Engineer: The target is a DUF2218 domain-containing protein from Hyphomicrobiales, and its site mixes arginines and a glutamate with phenylalanines. How does a nanobody cover those greasy rings while accommodating the charges beside them?

Target, possibly one domain of the protein: MPVSEARIQSEYAQRYVGQLCKHFQHKLPVEYRAGTPTATGHITFEFGSCDLVGEDEILTMRAVAETEDDLRRLEDVLARHLERFAFRDNPPIVWADAA

Starting nanobody: QVQLVESGGGSVQPGGSLRLSCVVSGYGIRIDVGGWFRQVPGKGLEWVSGIDSESGDTYYADSVKGRFTISQDNAKNTVYLQMNSLKPEDTAMYYCAALIESLLTGTQGRYWGKGTQVTVSS

Here is the predicted structure of the unmutated complex.
Amino acid sequence: MPVSEARIQSEYAQRYVGQLCKHFQHKLPVEYRAGTPTATGHITFEFGSCDLVGEDEILTMRAVAETEDDLRRLEDVLARHLERFAFRDNPPIVWADAA
Amino acid sequence: QVQLVESGGGSVQPGGSLRLSCVVSGYGIRIDVGGWFRQVPGKGLEWVSGIDSESGDTYYADSVKGRFTISQDNAKNTVYLQMNSLKPEDTAMYYCAALIESLLTGTQGRYWGKGTQVTVSS
């Protein structure tokens, strides 16, 4: 089962969890818990899922899919949306396959 | 090809105003987010303001809030920055940036203009 993770440095990490979850909640199953020091989210797509954690100025996105193609698709969807919300600080988004 | 061209920079006395424009050109494109950054030589790039084209929401750095107003005209693919009550510390090269989607390919990228100089001095 393919897994990928991105760890994004941003002082707005908790805000981005909320923005991502709020964006998808109208279309997809979303669990979102706002908070400080930690915000968390889970988004269920037809082709995979993503866990979101915003804590200590790190946004962690952990994507899981059944196929490599679906995993790359999920990475792209998440990154494109984060880039939109994170226009001001433009943090690097680097995905790494997880063991 | 996507190009961003800034205009409207210049010299003005403290307390004055300038209006910057950023014209985005290219075939089959949509602006997702438009914004302005500025840089004083030898210092890092500073975010100034942004506008989300879908929602119309606007955002400002604390240092310019209340003095600057960002806006857009989607029919002209243009983003504006109205700068009022200018101070000497607003002197910088101002760069337009945009997050742009190709309607032909669905790809998304960030693009930069070459900048326009704003100088505020007595």
């Amino acid at each position: 089962m393919p897994v990928s993770e991105a760890r994004i440095q941003s002082e707005y990490a908790q805000r981005y969890v909320g923005q991502l979850c709020k964006h998808f909640q109208h279309k997809l199953p979303v669990e979102y818990r706002a908070g400080t020091p930690t915000a968390t989210g889970h988004i269920t797509f037809e082709f995979g899922s993503c866990d979101l954690v915003g804590e200590d100025e790190i946004l962690t996105m952990r994507a899981v899919a059944e196929t490599e193609d679906d995993l790359r698709r999920l990475e792209d969807v998440l990154a494109r949306h984060l880039e939109r919300f994170a226009f001001r600080d433009n943090p690097p988004i680097v995905w790494a396959d997880a063991a | 090809q996507v190009q961003l061209v800034e205009s409207g920079g210049g010299s003005v006395q403290p307390g004055g105003s300038l209006r910057l424009s950023c014209v985005v050109s290219g075939y089959g494109i949509r602006i997702d987010v438009g914004g302005w950054f500025r840089q004083v030589p030898g210092k890092g790039l500073e975010w100034v303001s942004g506008i989300d084209s879908e929602s119309g929401d606007t955002y400002y750095a604390d240092s310019v809030k209340g003095r600057f107003t960002i806006s857009q005209d989607n029919a002209k693919n243009t983003v504006y920055l109205q700068m009022n009550s200018l101070k000497p510390e607003d002197t910088a090269m101002y760069y337009c940036a945009a997050l742009i989607e190709s309607l032909l390919t669905g790809t998304q990228g960030r693009y930069w203009g070459k900048g326009t100089q704003v100088t505020v001095s007595s």

Analyst: The structures are computer models, and every binding outcome is a prediction drawn from them. The target presents Arg80, Glu83, Arg84 and Phe85 on helix, then Phe87, Arg88 and Asn90 on a loop. Nanobody numbering simply runs along the sequence, and each mutant is compared with the incumbent, the best design so far.

Engineer: What does Leu99 to Gln do in the binder's CDR3?

Analyst: Predicted binding is far weaker. Leu99 rests against the target's Glu83, Arg84 and Phe87, whereas the mutant has no reliable pose. A polar amide probably suits this spot less than a hydrocarbon does.

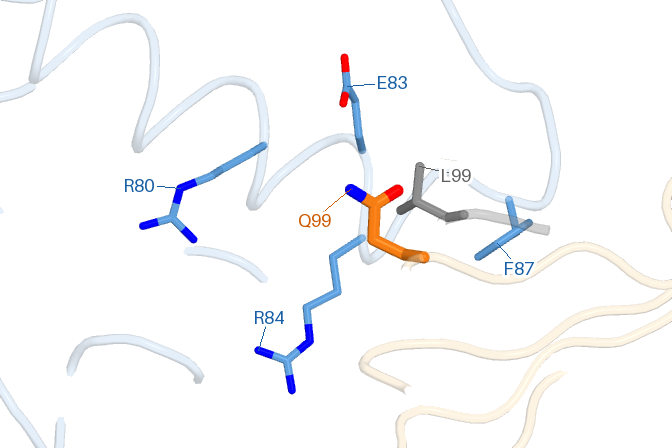
Leu99 to Gln near target Arg80, Glu83, Arg84 and Phe87, with the old side chain gray, the new one orange and the target blue. These views use one predicted model apiece and draw its polar contacts as dashes; some don't hold up in repeat predictions, and the text doesn't count them.

Engineer: And Arg110 to Asn, also in CDR3?

Analyst: It comes out far behind in the prediction. Arg110 lies against the target's Phe87 and Asn90, hydrogen bonding to the Phe87 backbone and to Asn90. The mutant's placement is uncertain, but asparagine is plausibly too short to do the same.

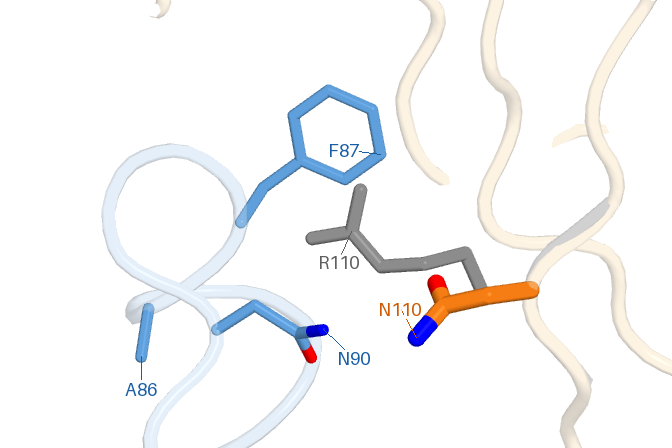
Arg110 to Asn, overlaid on the earlier pose, with target Ala86, Phe87 and Asn90.

Engineer: What about Gly34 to Glu in CDR1?

Analyst: That is predicted to be very damaging. Gly34 only grazes the target's Phe87, and no dependable complex emerges with glutamate. There may be no room for a charged side chain beside the ring.

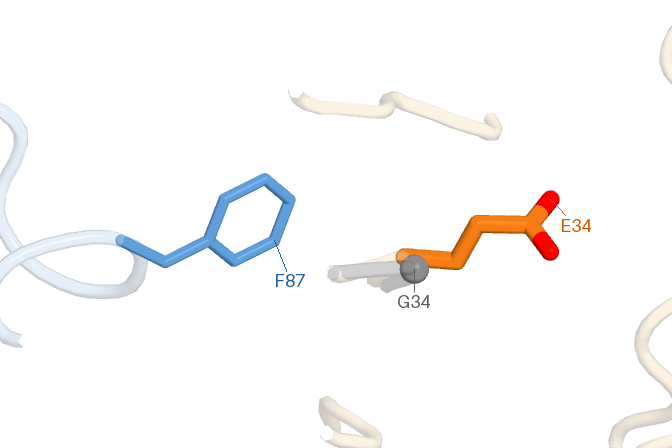
Gly34 to Glu, overlaid on the earlier pose, with target Phe87.

Engineer: How does Gly106 to Gln fare in CDR3?

Analyst: It is predicted to be tolerated, about level with the incumbent, which stays. Glycine's backbone hydrogen bond to the target's Arg80 gives way to a glancing contact, so that bond seems dispensable.

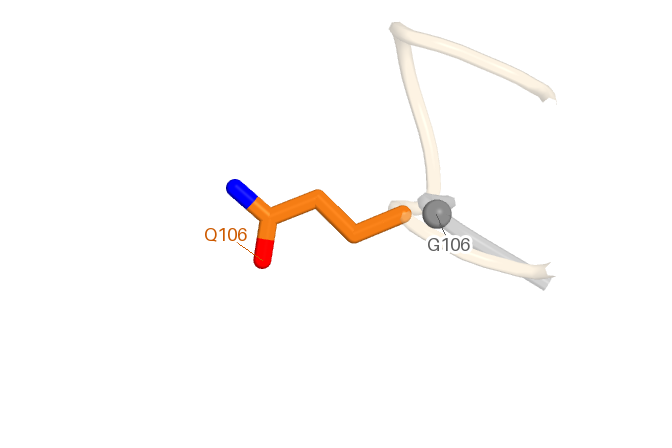
Gly106 to Gln, with no target residue near enough to be drawn.

Engineer: Suppose Gly106 to Glu comes with Arg110 to Ile.

Analyst: The pair is predicted to diminish binding sharply, leaving no trustworthy pose. Isoleucine cannot replace Arg110's hydrogen bonds to the target loop, but the glutamate could also contribute, and their effects cannot be separated.

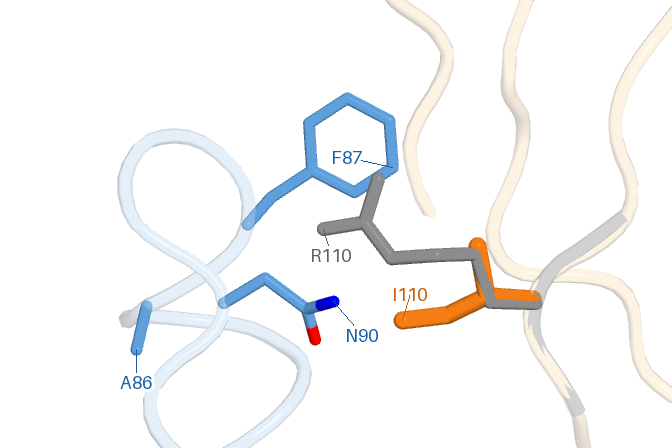
Arg110 to Ile, overlaid on the earlier pose, with target Ala86, Phe87 and Asn90.

Engineer: And Leu99 to Asn with Arg110 to Tyr?

Analyst: This mutant falls far behind in the prediction, without a settled pose. Both original residues touch the target's Phe87. Asparagine makes one position polar and tyrosine puts a rigid ring at the other; either could be responsible.

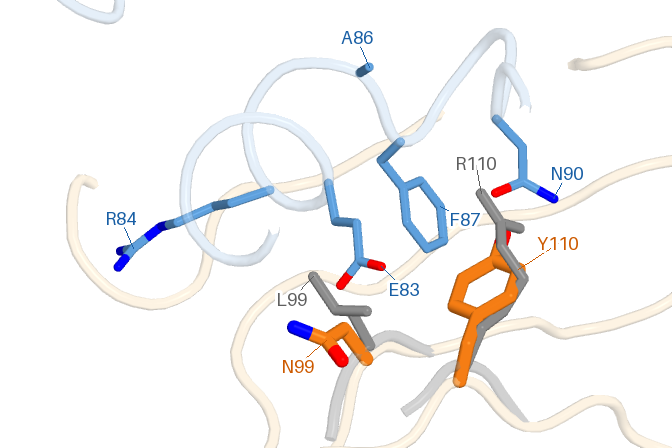
Leu99 to Asn and Arg110 to Tyr, overlaid on the earlier pose, with target Glu83, Arg84, Ala86, Phe87 and Asn90.

Engineer: What happens with Val33 to Leu in CDR1?

Analyst: Predicted binding is much weaker. Val33 nestles against the target's Arg84 and Phe87, while the leucine mutant cannot be placed with confidence. Both are hydrophobic, so size or branching is the likely issue.

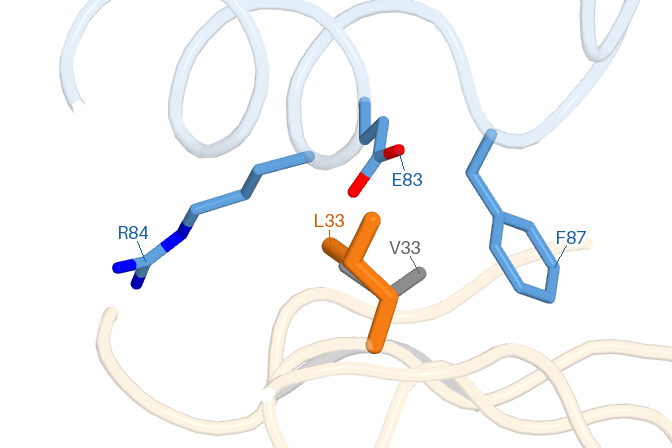
Val33 to Leu, overlaid on the earlier pose, with target Glu83, Arg84 and Phe87.

Engineer: What about Asp52 to Leu in CDR2?

Analyst: It comes out ahead in the prediction and becomes the incumbent. Aspartate's salt bridge to the target's Arg84 is exchanged for leucine packing on Phe85. Elsewhere, the binder's Asp32 settles against Arg84, its Arg30 approaches that same positive charge, and its Tyr59 hydrogen bonds to target Gln19, while Arg110 loses its bond to Asn90. Covering a ring may be worth more than an ion pair that competes with water, though the other shifts could matter.

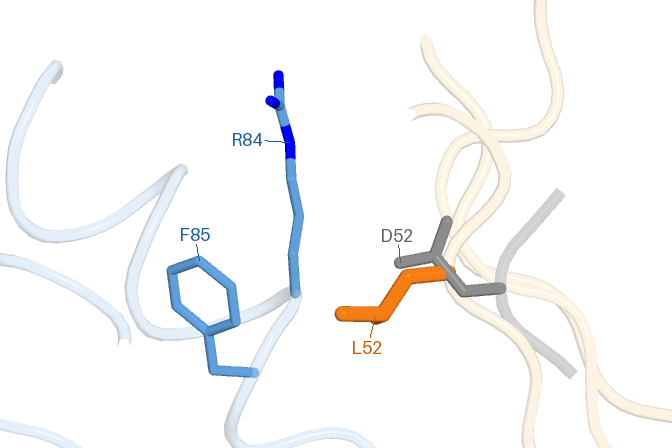
Asp52 to Leu with target Arg84 and Phe85.

Engineer: With Leu52 in place, what does Leu99 to Ala do?

Analyst: It is predicted to be severely damaging, and the pose becomes unreliable. A methyl group presumably cannot fill the space leucine occupies against the target's Glu83, Arg84 and Phe87.

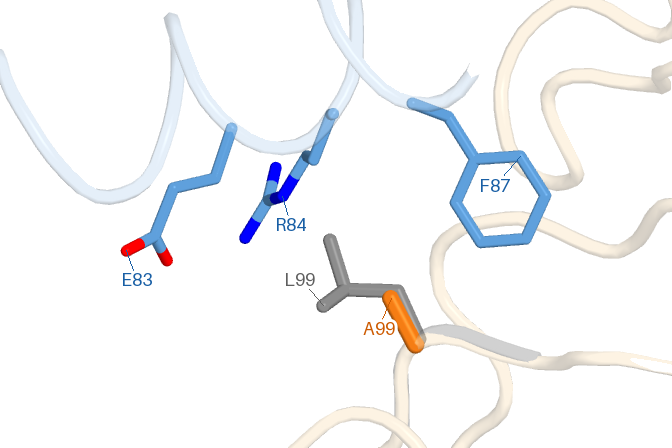
Leu99 to Ala, overlaid on the earlier pose, with target Glu83, Arg84 and Phe87.

Engineer: And Ala97 to Leu with Gln108 to Asp, both in CDR3?

Analyst: Together they are predicted to diminish binding greatly. Ala97 touches the target's Phe87, and Gln108 hydrogen bonds to Glu83 and the Arg80 backbone. With no convincing pose, crowding by leucine and repulsion between aspartate and Glu83 both remain possible.

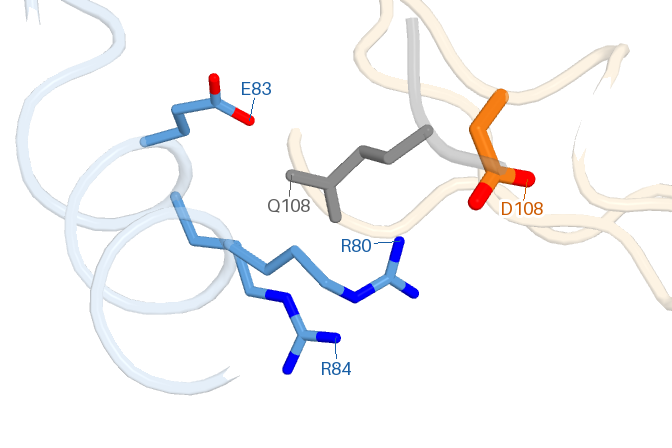
Gln108 to Asp, overlaid on the earlier pose, with target Arg80, Glu83 and Arg84.

Engineer: How does Arg30 to Gly fare in CDR1?

Analyst: It comes out far behind in the prediction. Arg30 sits near the target's like-charged Arg84, and glycine makes no lasting contact, so relief of repulsion doesn't explain the result. The binder's Asp32 also stops packing on Arg84, so perhaps glycine loosens the loop.

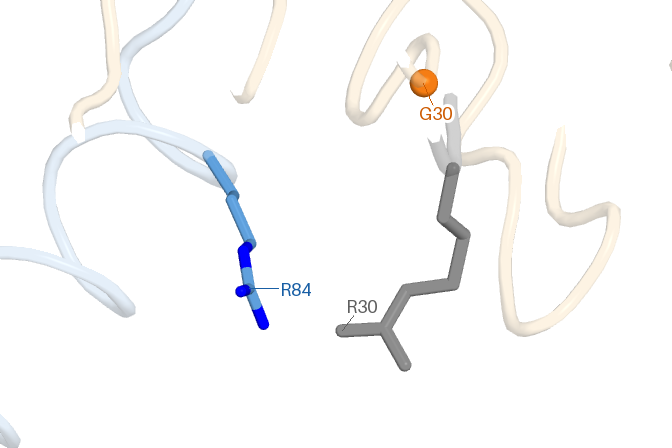
Arg30 to Gly with target Arg84.

Engineer: And nearby, Asp32 to Leu?

Analyst: Predicted binding is stronger, making this the new incumbent. Asp32 packs on the target's Arg84 and forms a salt bridge with it, whereas leucine only brushes it. The binder's Arg30 is no longer close to Arg84, so reduced repulsion may help, but the contacts offer only a partial explanation.

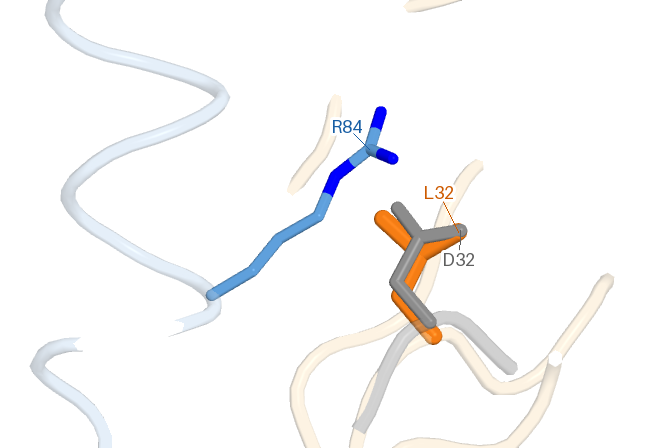
Asp32 to Leu with target Arg84.

Engineer: Carrying Leu32 and Leu52, what about Leu99 to Glu?

Analyst: Predicted binding is far weaker, with no credible pose. Leucine's packing on the target's Glu83, Arg84 and Phe87 would give way to a carboxylate beside an acid and a ring. That fits a need for nonpolar bulk here.

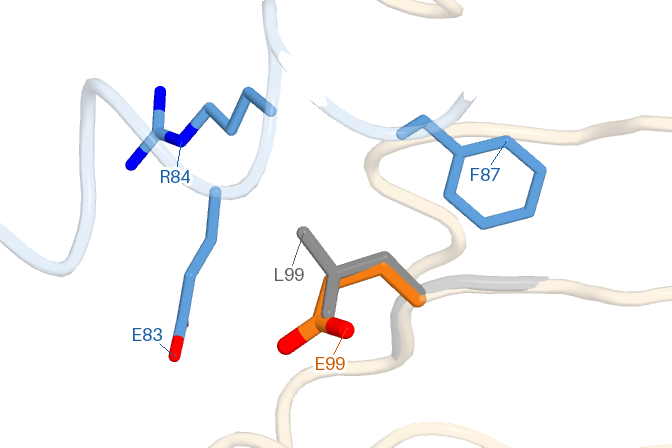
Leu99 to Glu, overlaid on the earlier pose, with target Glu83, Arg84 and Phe87.

Engineer: What does Gln108 to Glu do?

Analyst: It is predicted to be very damaging. Glutamate gains salt bridges to the target's Arg80 and Arg84, but loses glutamine's hydrogen bonds to the Arg80 backbone and Glu83, and now faces Glu83's negative charge. The binder's Leu99 also loses touch with Glu83. An amide can donate hydrogen bonds where a carboxylate cannot, which apparently outweighs the new ion pairs.

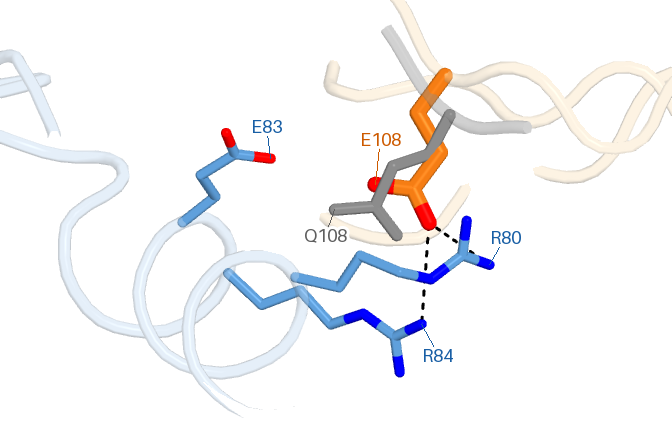
Gln108 to Glu with target Arg80, Glu83 and Arg84.

Engineer: And Tyr59 to Ser in CDR2, with Leu99 to Ile?

Analyst: The pair is predicted to boost binding and takes over as incumbent. Serine gives up tyrosine's hydrogen bond to the target's Gln19 and only skims Arg15. Isoleucine keeps the packing on Glu83 and Phe87, though not on Arg84, which gains a hydrogen bond from the binder's Gln108. Neither mutation can be credited alone, but isoleucine does preserve nonpolar bulk.

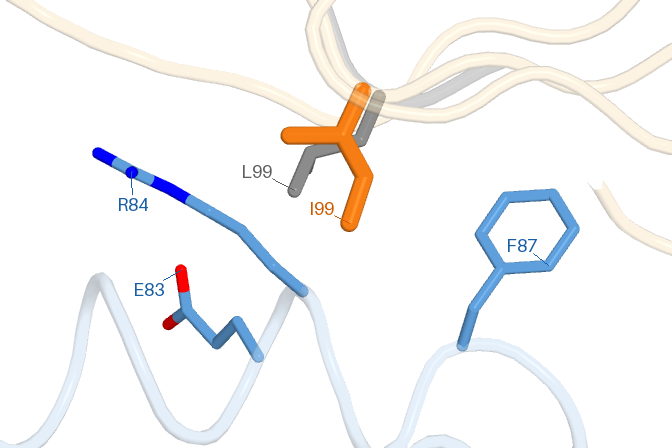
Leu99 to Ile with target Glu83, Arg84 and Phe87.

Engineer: On that incumbent, what about Gln108 to Arg?

Analyst: It lands far behind in the prediction. Arginine still lies against the target's Arg80, but brings a like charge and loses the hydrogen bonds to the Arg80 backbone, Glu83 and Arg84. The binder's Leu32, which packs on Arg84 in the incumbent, loses that contact too. Either charge seems ill suited to these mixed neighbors.

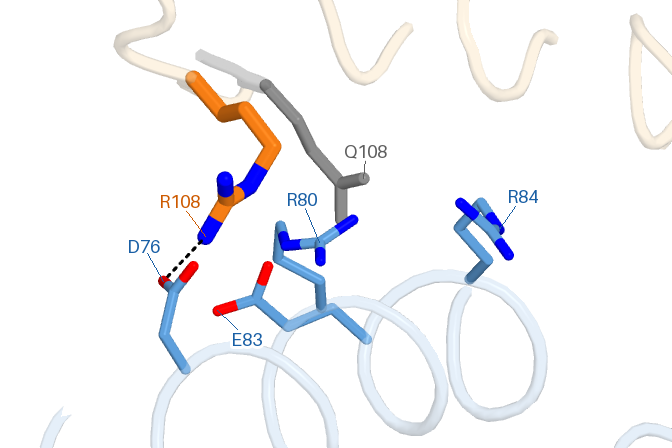
Gln108 to Arg with target Asp76, Arg80, Glu83 and Arg84.

Engineer: Which design is best overall?

Analyst: The one carrying Asp32 to Leu, Asp52 to Leu, Tyr59 to Ser and Leu99 to Ile. Its predicted binding is far stronger than the starting design's, and its interface is modelled with confidence.

Its sequence: QVQLVESGGGSVQPGGSLRLSCVVSGYGIRILVGGWFRQVPGKGLEWVSGILSESGDTSYADSVKGRFTISQDNAKNTVYLQMNSLKPEDTAMYYCAAIIESLLTGTQGRYWGKGTQVTVSS

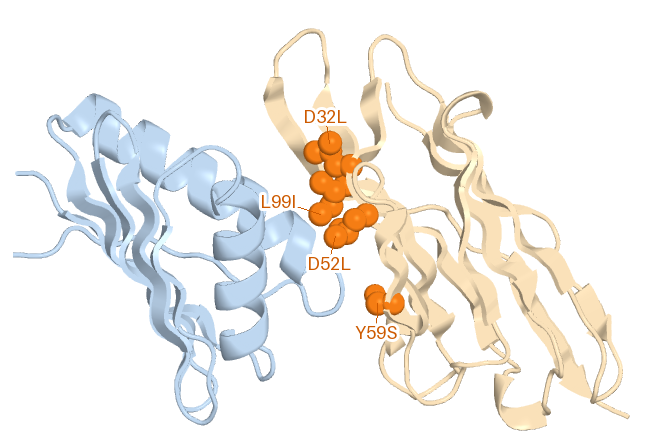
The whole final complex, with the target pale blue, the binder pale orange and side chains that differ from the start as orange spheres.

Engineer: So what does this target want from a binder?

Analyst: The predictions favor a snug cover for the target's Phe87, supplied by the binder's Val33, Phe37, Ala97, Ile99 and Arg110, with framework Phe37 and Trp47 against target Arg88. Binder position 99 suits leucine or isoleucine, 33 prefers valine to leucine, and 110 does best with arginine reaching the Phe87 backbone. Leucines at 32 and 52, against target Arg84 and Phe85, are preferred to salt-bridging aspartates. Position 108 favors neutral glutamine, linking target Arg80, Glu83 and Arg84.

The predictions disfavor polar or tiny side chains at binder position 99, glutamate at 34, glycine at 30 and either charge at 108. Despite the target's arginines, they favor close packing and well-placed hydrogen bonds over adding acids.